The binder covers a surface formed by two helical stretches of its target, the loops beside them and the N-terminal tail, where hydrophobic side chains lie among acidic and amide groups. The target is a bacterial addiction module antidote protein of the HigA family, and the binder is a 73-residue helical minibinder.

Target sequence: MTTQMFDPPHPGEIIKELCLDPLGLSVTEAAEALGVSRKTLSSILNGRAGISPEMAIRLSKAFDTTPESWMNQQAQYDLWQAQQVAGSIKVKRLYAA

Starting binder: SRAAVIRKLMGFIKTAPVTLDELDQFQKDLLAVVERAKADGDPDIVRLAEEGLVEVDRGFPRQREAERRAARQ

Modelled complex:
Amino acid sequence: MTTQMFDPPHPGEIIKELCLDPLGLSVTEAAEALGVSRKTLSSILNGRAGISPEMAIRLSKAFDTTPESWMNQQAQYDLWQAQQVAGSIKVKRLYAA
Amino acid sequence: SRAAVIRKLMGFIKTAPVTLDELDQFQKDLLAVVERAKADGDPDIVRLAEEGLVEVDRGFPRQREAERRAARQ
């Protein structure tokens, strides 16, 4: 298998290790700032949930980024996960010569 | 760990079609990491984050050139 990426970070790892940790923010403080429950944020940070479009907007406002950046990171992670089982995905080719 | 995430991020920047918005974000992220690691007295994380910033810097002209090529089509 040839992929463009090996083991991309889950977006929650980026938030936890590269965004919150440098600012010294607890999960509780970050959840309050993002306007979400601690449970909602914790599930993302632990890799149990992905970033929704609404969460991408909240993150972009909090960290002065774009929602598109967060959505692309989530899409790249999800695509890599799906590609690990791509051989079991049976699809009929529709563009025949 | 923070080191593991930075290493994964560098691999992502090198091998994936990252966007200019992502490169901007990663630059901000890694600059904040450098500042915090300096304050914490963690020179290994400083060096690793600075390596990540080099990869971001290389990514900008690469992605801009890719966009110029796409625009010619």

All structures here are modelled, and every effect on binding is an estimate that no experiment has tested. Each candidate is built on the current lead, the best design so far, and compared with it. Residues belong to the binder unless introduced as the target's.

## Candidate 1

F12 rests on target Q76, E22 on target S69, N72 and Q73, and R36 hydrogen-bonds to the backbone of target D21 and P22. If only predicted gains count, do F12→H, E22→A and R36→Y qualify?

They don't; predicted binding drops sharply. H12 keeps its contact, but A22 only grazes target S69, and Y36 meets target P22 without the hydrogen bonds. Either loss could contribute.

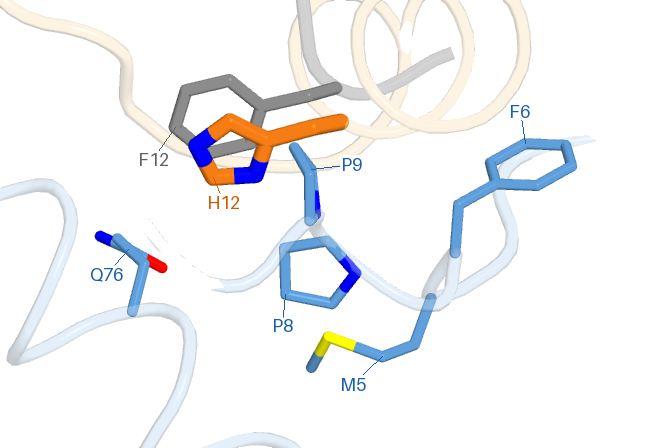
F12→H near target P8, P9 and Q76, with the old side chain gray, the new one orange and target residues blue. Each close-up shows one of several predicted models, with close polar atoms joined by dashes; the description keeps to bonds found in a majority of the models.

## Candidate 2

I6 grazes target L18, while D21 hydrogen-bonds to target T66 near the like-charged target E68. Does predicted binding rise after I6→E and D21→Y?

No, it falls steeply, and the binder cannot be placed reliably. A charge beside a leucine may be costly, but there are no dependable contacts to confirm this.

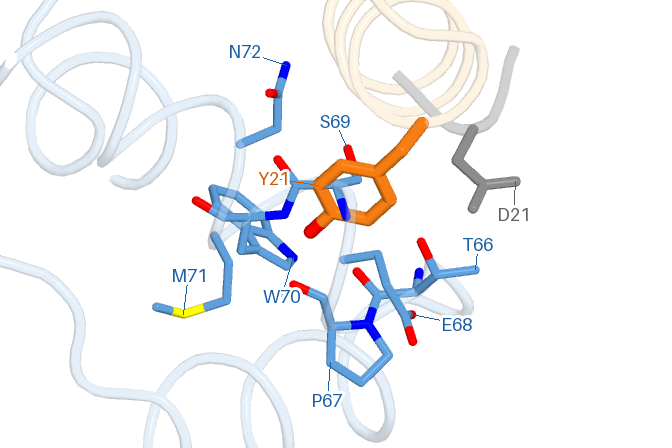
D21→Y overlaid on the earlier pose, near target T66, E68 and S69.

## Candidate 3

In helix 2, E22 lies against target S69, N72 and Q73, and D29 against target L18. Is the target expected to be bound less tightly after E22→M and D29→I?

No, more tightly in the model, and both substitutions carry forward. M22 keeps the same partners, while I29 reaches target C19 as well as L18. Nonpolar side chains probably suit these packed sites better than carboxylates, which are costly to pull out of water.

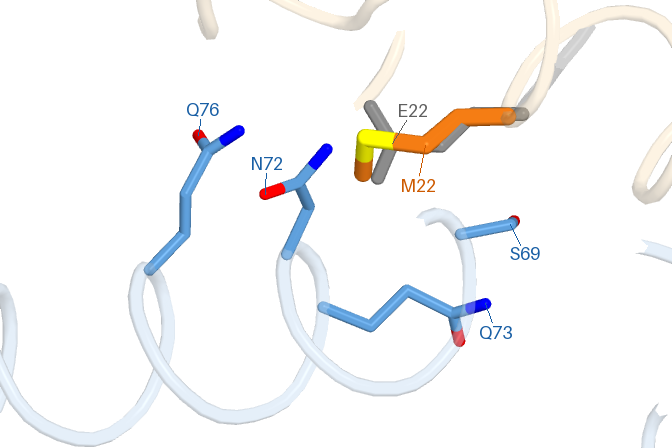
E22→M beside target S69, N72, Q73 and Q76.

## Candidate 4

R2 hydrogen-bonds to target E17 and leans on target L18, while loop residue A16 brushes target Q76. What is the expected outcome of R2→H and A16→Y?

Binding is likely impaired relative to the current lead. H2 hydrogen-bonds to target E17 and D21, and Y16 reaches target F6 and P8. These contacts do not explain the decline.

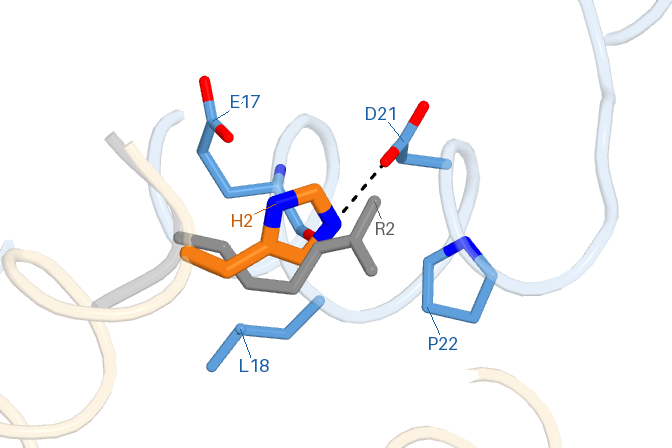
R2→H beside target E17, L18 and D21.

## Candidate 5

S1 grazes target E17, L9 lightly meets target P9, I14 and L18, and K28 forms a salt bridge and hydrogen bond with target D64. Do S1→I, L9→F and K28→Y qualify as a predicted improvement?

They don't; computed binding is far weaker. I1 engages target D21 and P22, and F9 presses on target I14 and L18, but Y28 has no lasting partner. Losing the salt bridge may outweigh the added packing.

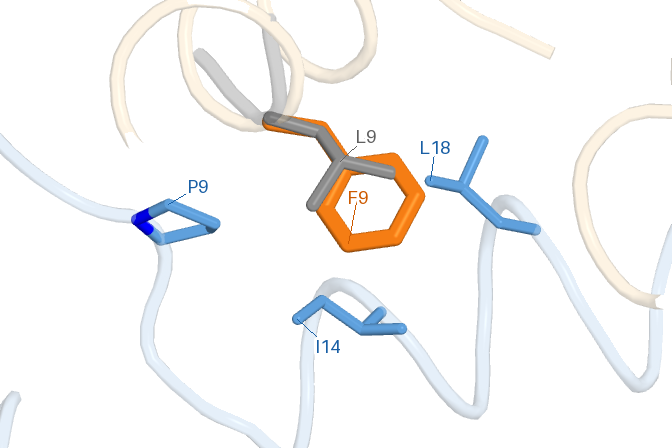
L9→F beside target P9, I14 and L18.

## Candidate 6

Loop residue P17 touches target Q76 and hydrogen-bonds to it through its backbone, while A32 hardly reaches target P22. Does modelled binding rise after P17→A and A32→V?

Yes, it rises in the model, making this the current lead. A17 keeps the packing without the hydrogen bond, and V32 meets target L23, plausibly extending the hydrophobic contact along helix 2.

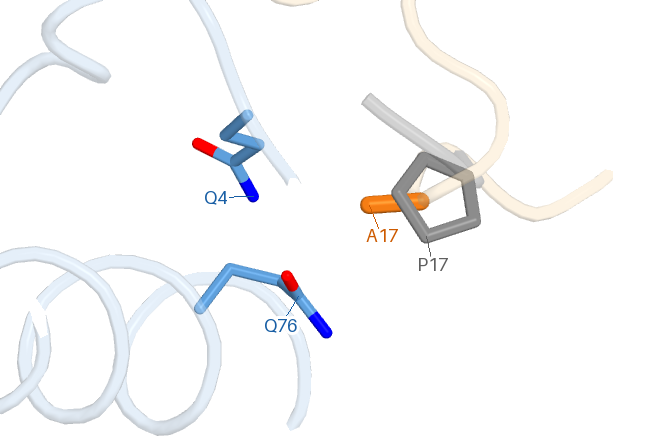
P17→A near target Q4 and Q76.

## Candidate 7

K8 lies on target P9 and pairs with target E13, while D21 hydrogen-bonds to target T66. Is looser binding predicted after K8→F and D21→Y?

Yes, much looser, and no dependable arrangement emerges from the model. Removing a positive charge opposite a glutamate is a possible cause.

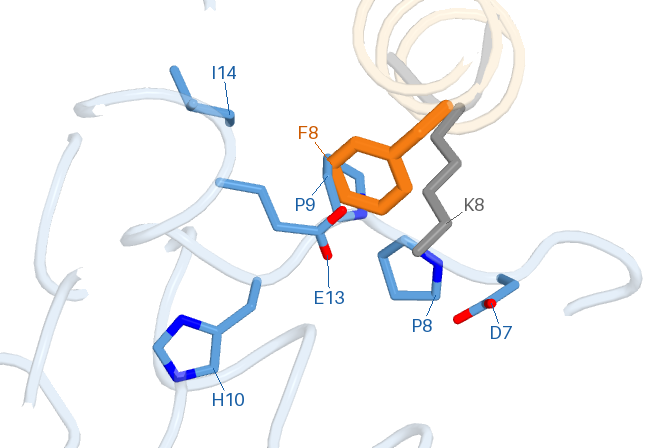
K8→F overlaid on the earlier pose, near target D7, P9 and E13.

## Candidate 8

R2 hydrogen-bonds to target E17 and touches target L18 and P22, while G11 has no stable target partner. How are R2→P and G11→E expected to fare?

Binding is likely comparable, and the current lead stays. P2 only skims target E17 and L18, and E11 remains unengaged, suggesting that the arginine's contacts are dispensable.

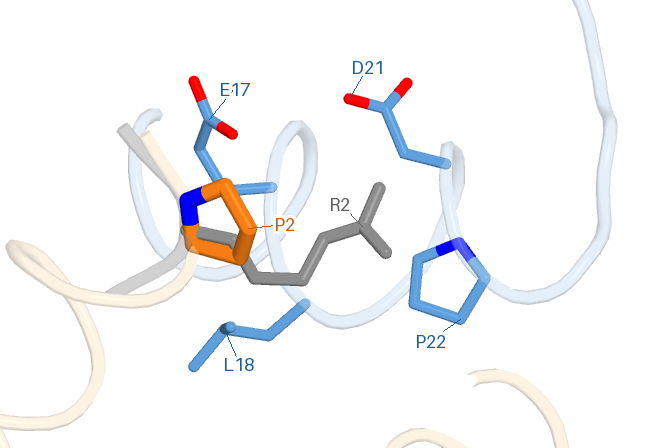
R2→P near target E17, L18 and P22.

## Candidate 9

I6 rests on target L18, and M22 spans target S69, N72 and Q73. Do I6→V and M22→F make the cut for stronger predicted binding?

They don't; predicted binding goes down. V6 keeps its contact, but F22 retains only target Q73. A rigid ring may follow this surface less well than flexible methionine.

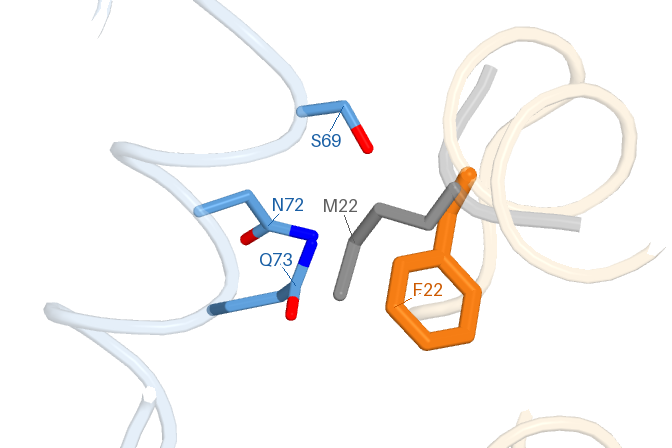
M22→F beside target S69, N72 and Q73.

## Candidate 10

Along helix 2, F26 touches target Q73, V33 touches target L18 and P22, and R36 hydrogen-bonds to the backbone of target P22. Does computed binding rise after F26→L, V33→Y and R36→M?

No, it is predicted to fall. L26 disengages, Y33 keeps only target P22, and M36 lies on target P22 and L23 without the hydrogen bond. Any of these losses could matter.

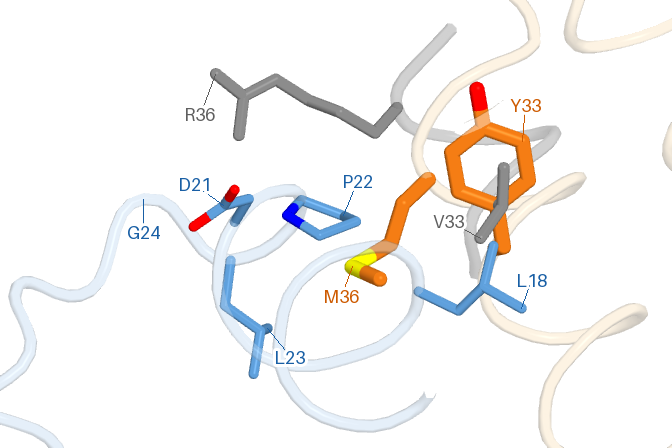
R36→M and V33→Y near target L18, P22 and L23.

## Candidate 11

R2 contacts target E17, L18 and P22, and A17 sits against target Q76. Will the modelled grip loosen after R2→Y and A17→V?

Yes, the target is predicted to be bound less tightly. Y2 lies along target E17, D21 and P22 without hydrogen bonds, and V17 keeps its partner. Candidate 8 tolerates losing those bonds, so the cause is unclear.

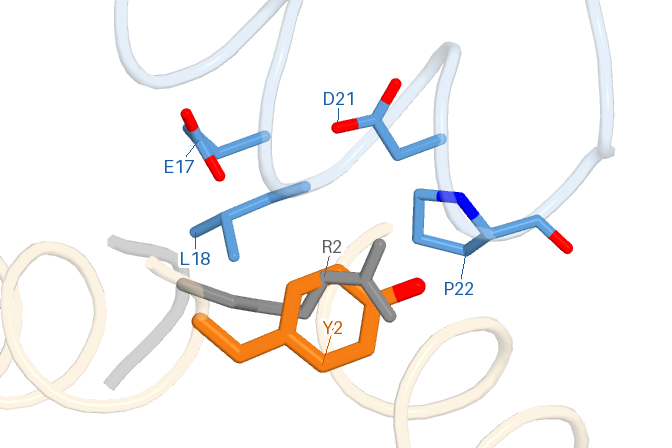
R2→Y beside target E17, D21 and P22.

## Candidate 12

V5 nestles among target E13, I14, E17 and L18, K28 pairs with target D64, and R36 hydrogen-bonds to target P22. What is expected from V5→A, K28→M and R36→K?

Binding is likely impaired. A5 no longer reaches target I14, M28 loses target D64, and K36 keeps only its packing. The cost may be spread over all three sites.

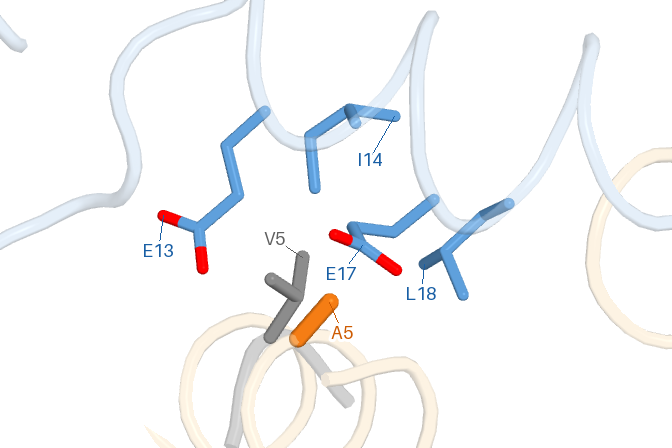
V5→A among target E13, I14, E17 and L18.

## Candidate 13

L9 skims target P9, I14 and L18, G11 is unengaged, and A17 touches target Q76. Do L9→F, G11→A and A17→L qualify as a predicted gain?

They don't; modelled binding drops greatly. F9 presses on target I14 and L18, L17 engages target F6 and Q76, and A11 stays free. V5 loses target I14, as in candidate 5, so the ring may be crowding its neighbor away.

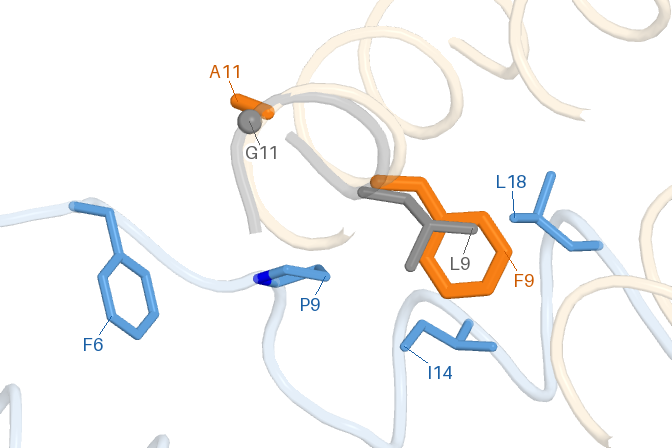
L9→F and G11→A with target F6, P9, I14 and L18.

## Candidate 14

In helix 1, R2 contacts target E17, L18 and P22, L9 skims target P9, I14 and L18, and F12 covers target P8, P9 and Q76. Does predicted binding rise after R2→K, L9→A and F12→Q?

Yes, it is predicted to rise, and all three join the current lead. K2 forms a salt bridge with target D21, A9 just brushes target P9, and Q12 touches target M5 while hydrogen-bonding to target Q73 and Q76. Glutamine can both donate and accept hydrogen bonds, which may suit these amides, though no substitution is tested alone.

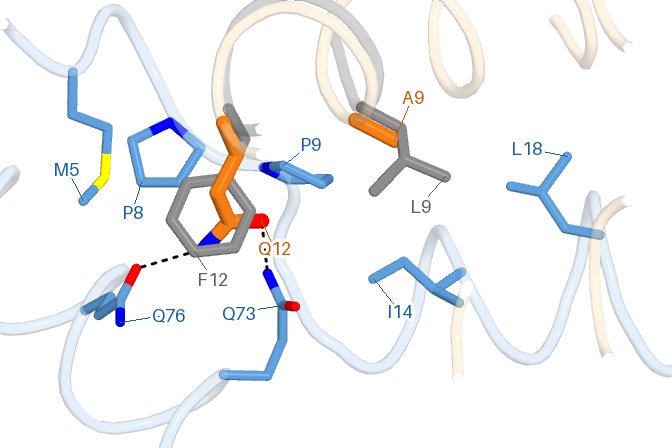
F12→Q and L9→A with target M5, P9, Q73 and Q76.

## Candidate 15

V5 sits among target E13, I14, E17 and L18, and loop residue V18 grazes target Q76. Is the target expected to be held less tightly after V5→Y and V18→Q?

Yes, far less tightly in the model, which yields no reliable placement. Tyrosine is probably too large for the valine's niche.

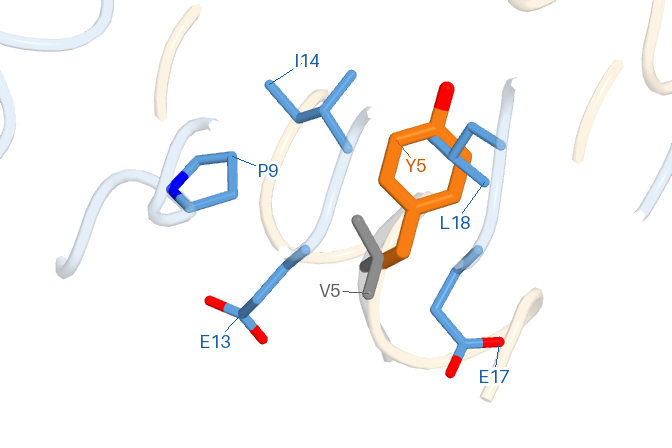
V5→Y overlaid on the earlier pose, near target E13, I14, E17 and L18.

## Candidate 16

A9 brushes target P9, and K28 pairs with target D64. What is the expected outcome of A9→T and K28→E?

Binding is likely much impaired. Neither new residue holds a target contact. Reversing the charge removes the salt bridge and may also repel the aspartate.

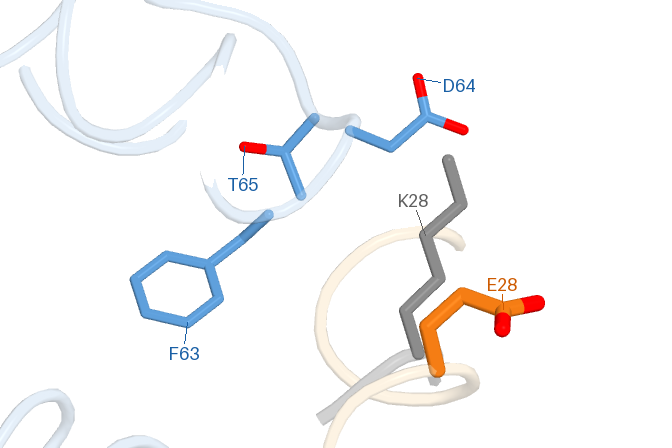
K28→E near target F63, D64 and T65.

## Candidate 17

K8 forms salt bridges with target D7 and E13, D21 touches target T66 and S69, and F26 rests on target I14. Do K8→M, D21→N and F26→H earn a place on predicted binding?

They don't; predicted binding falls sharply, and the binder's position becomes uncertain. As in candidate 7, losing the lysine's charge is a plausible cause, but both candidates also alter position 21.

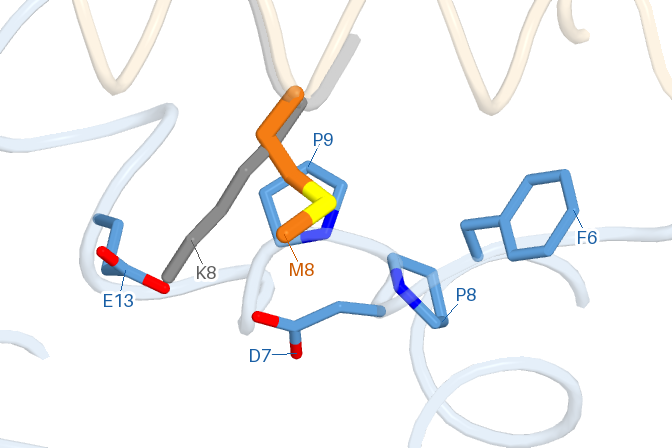
K8→M overlaid on the earlier pose, near target D7, P9 and E13.

## Candidate 18

K14 grazes target M1 and T2, while the backbone of A17 hydrogen-bonds to target Q76, which V18 skims. Does computed binding rise after K14→M, A17→E and V18→Y?

No, it falls steeply in the model. M14 is unengaged, E17 keeps the backbone bond, and Y18 brushes target Q73 and Q76. These modest changes leave so large a drop unexplained.

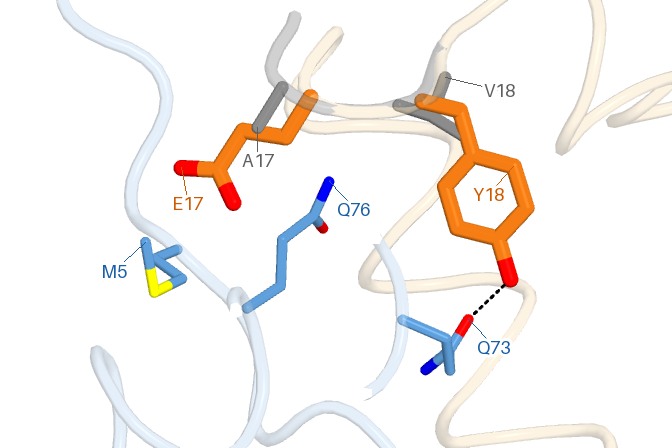
A17→E and V18→Y near target M5, Q73 and Q76.

## Candidate 19

D21 touches target T66 and S69 near target E68, and R62 in helix 3 grazes target M1. Is looser binding predicted after D21→Y and R62→K?

Yes, predicted binding weakens. Y21 lies on target T66, E68 and S69, and K62 has no lasting partner. Every candidate carrying this tyrosine loses, hinting that its bulk costs more than removing a like charge gains.

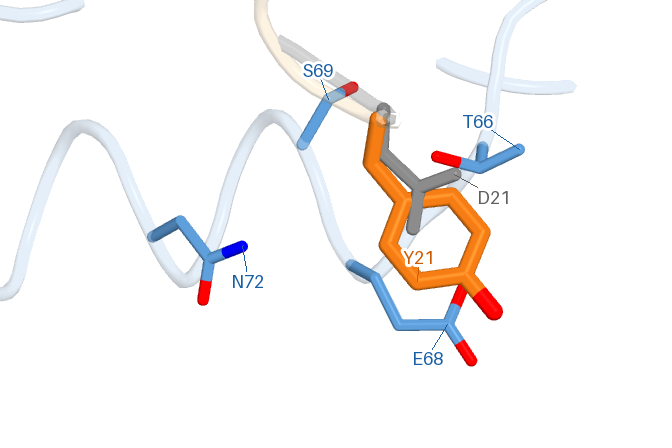
D21→Y beside target T66, E68 and S69.

## What the target wants

The best design overall is candidate 14, predicted to bind far better than the start. It carries R2→K, L9→A, F12→Q, P17→A, E22→M, D29→I and A32→V.

Final binder: SKAAVIRKAMGQIKTAAVTLDMLDQFQKILLVVVERAKADGDPDIVRLAEEGLVEVDRGFPRQREAERRAARQ

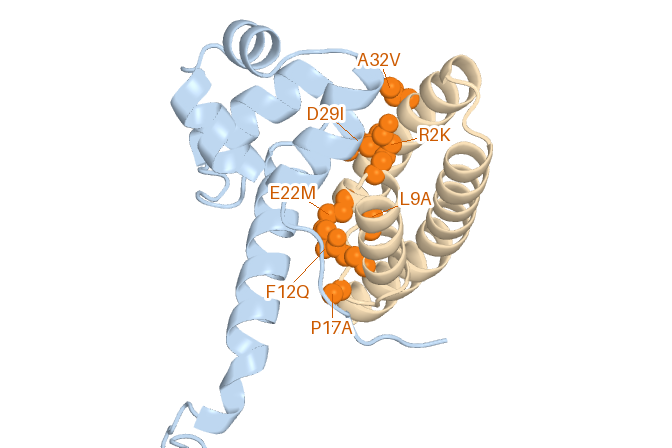
The final complex, with the target pale blue, the binder pale orange and side chains that differ from the start as orange spheres.

Because substitutions come in groups, preferences at single positions are inferences. The predictions favor a hydrophobic center, with V5, I6, F26, I29, V32 and V33 covering target I14, L18, C19 and L23. Against target Q73 and Q76, they favor flexible methionine at position 22 and a hydrogen-bonding amide at 12. Around the rim, they favor basic side chains: K8 for target D7 and E13, K28 for target D64, and R36 for the backbone of target P22. Position 2 appears less demanding, though both candidates with aromatic rings there lose.

The predictions disfavor aromatic bulk at positions 5, 9, 21 and 22, enlarging the alanine at 17, and removing the positive charge at 8 or 28.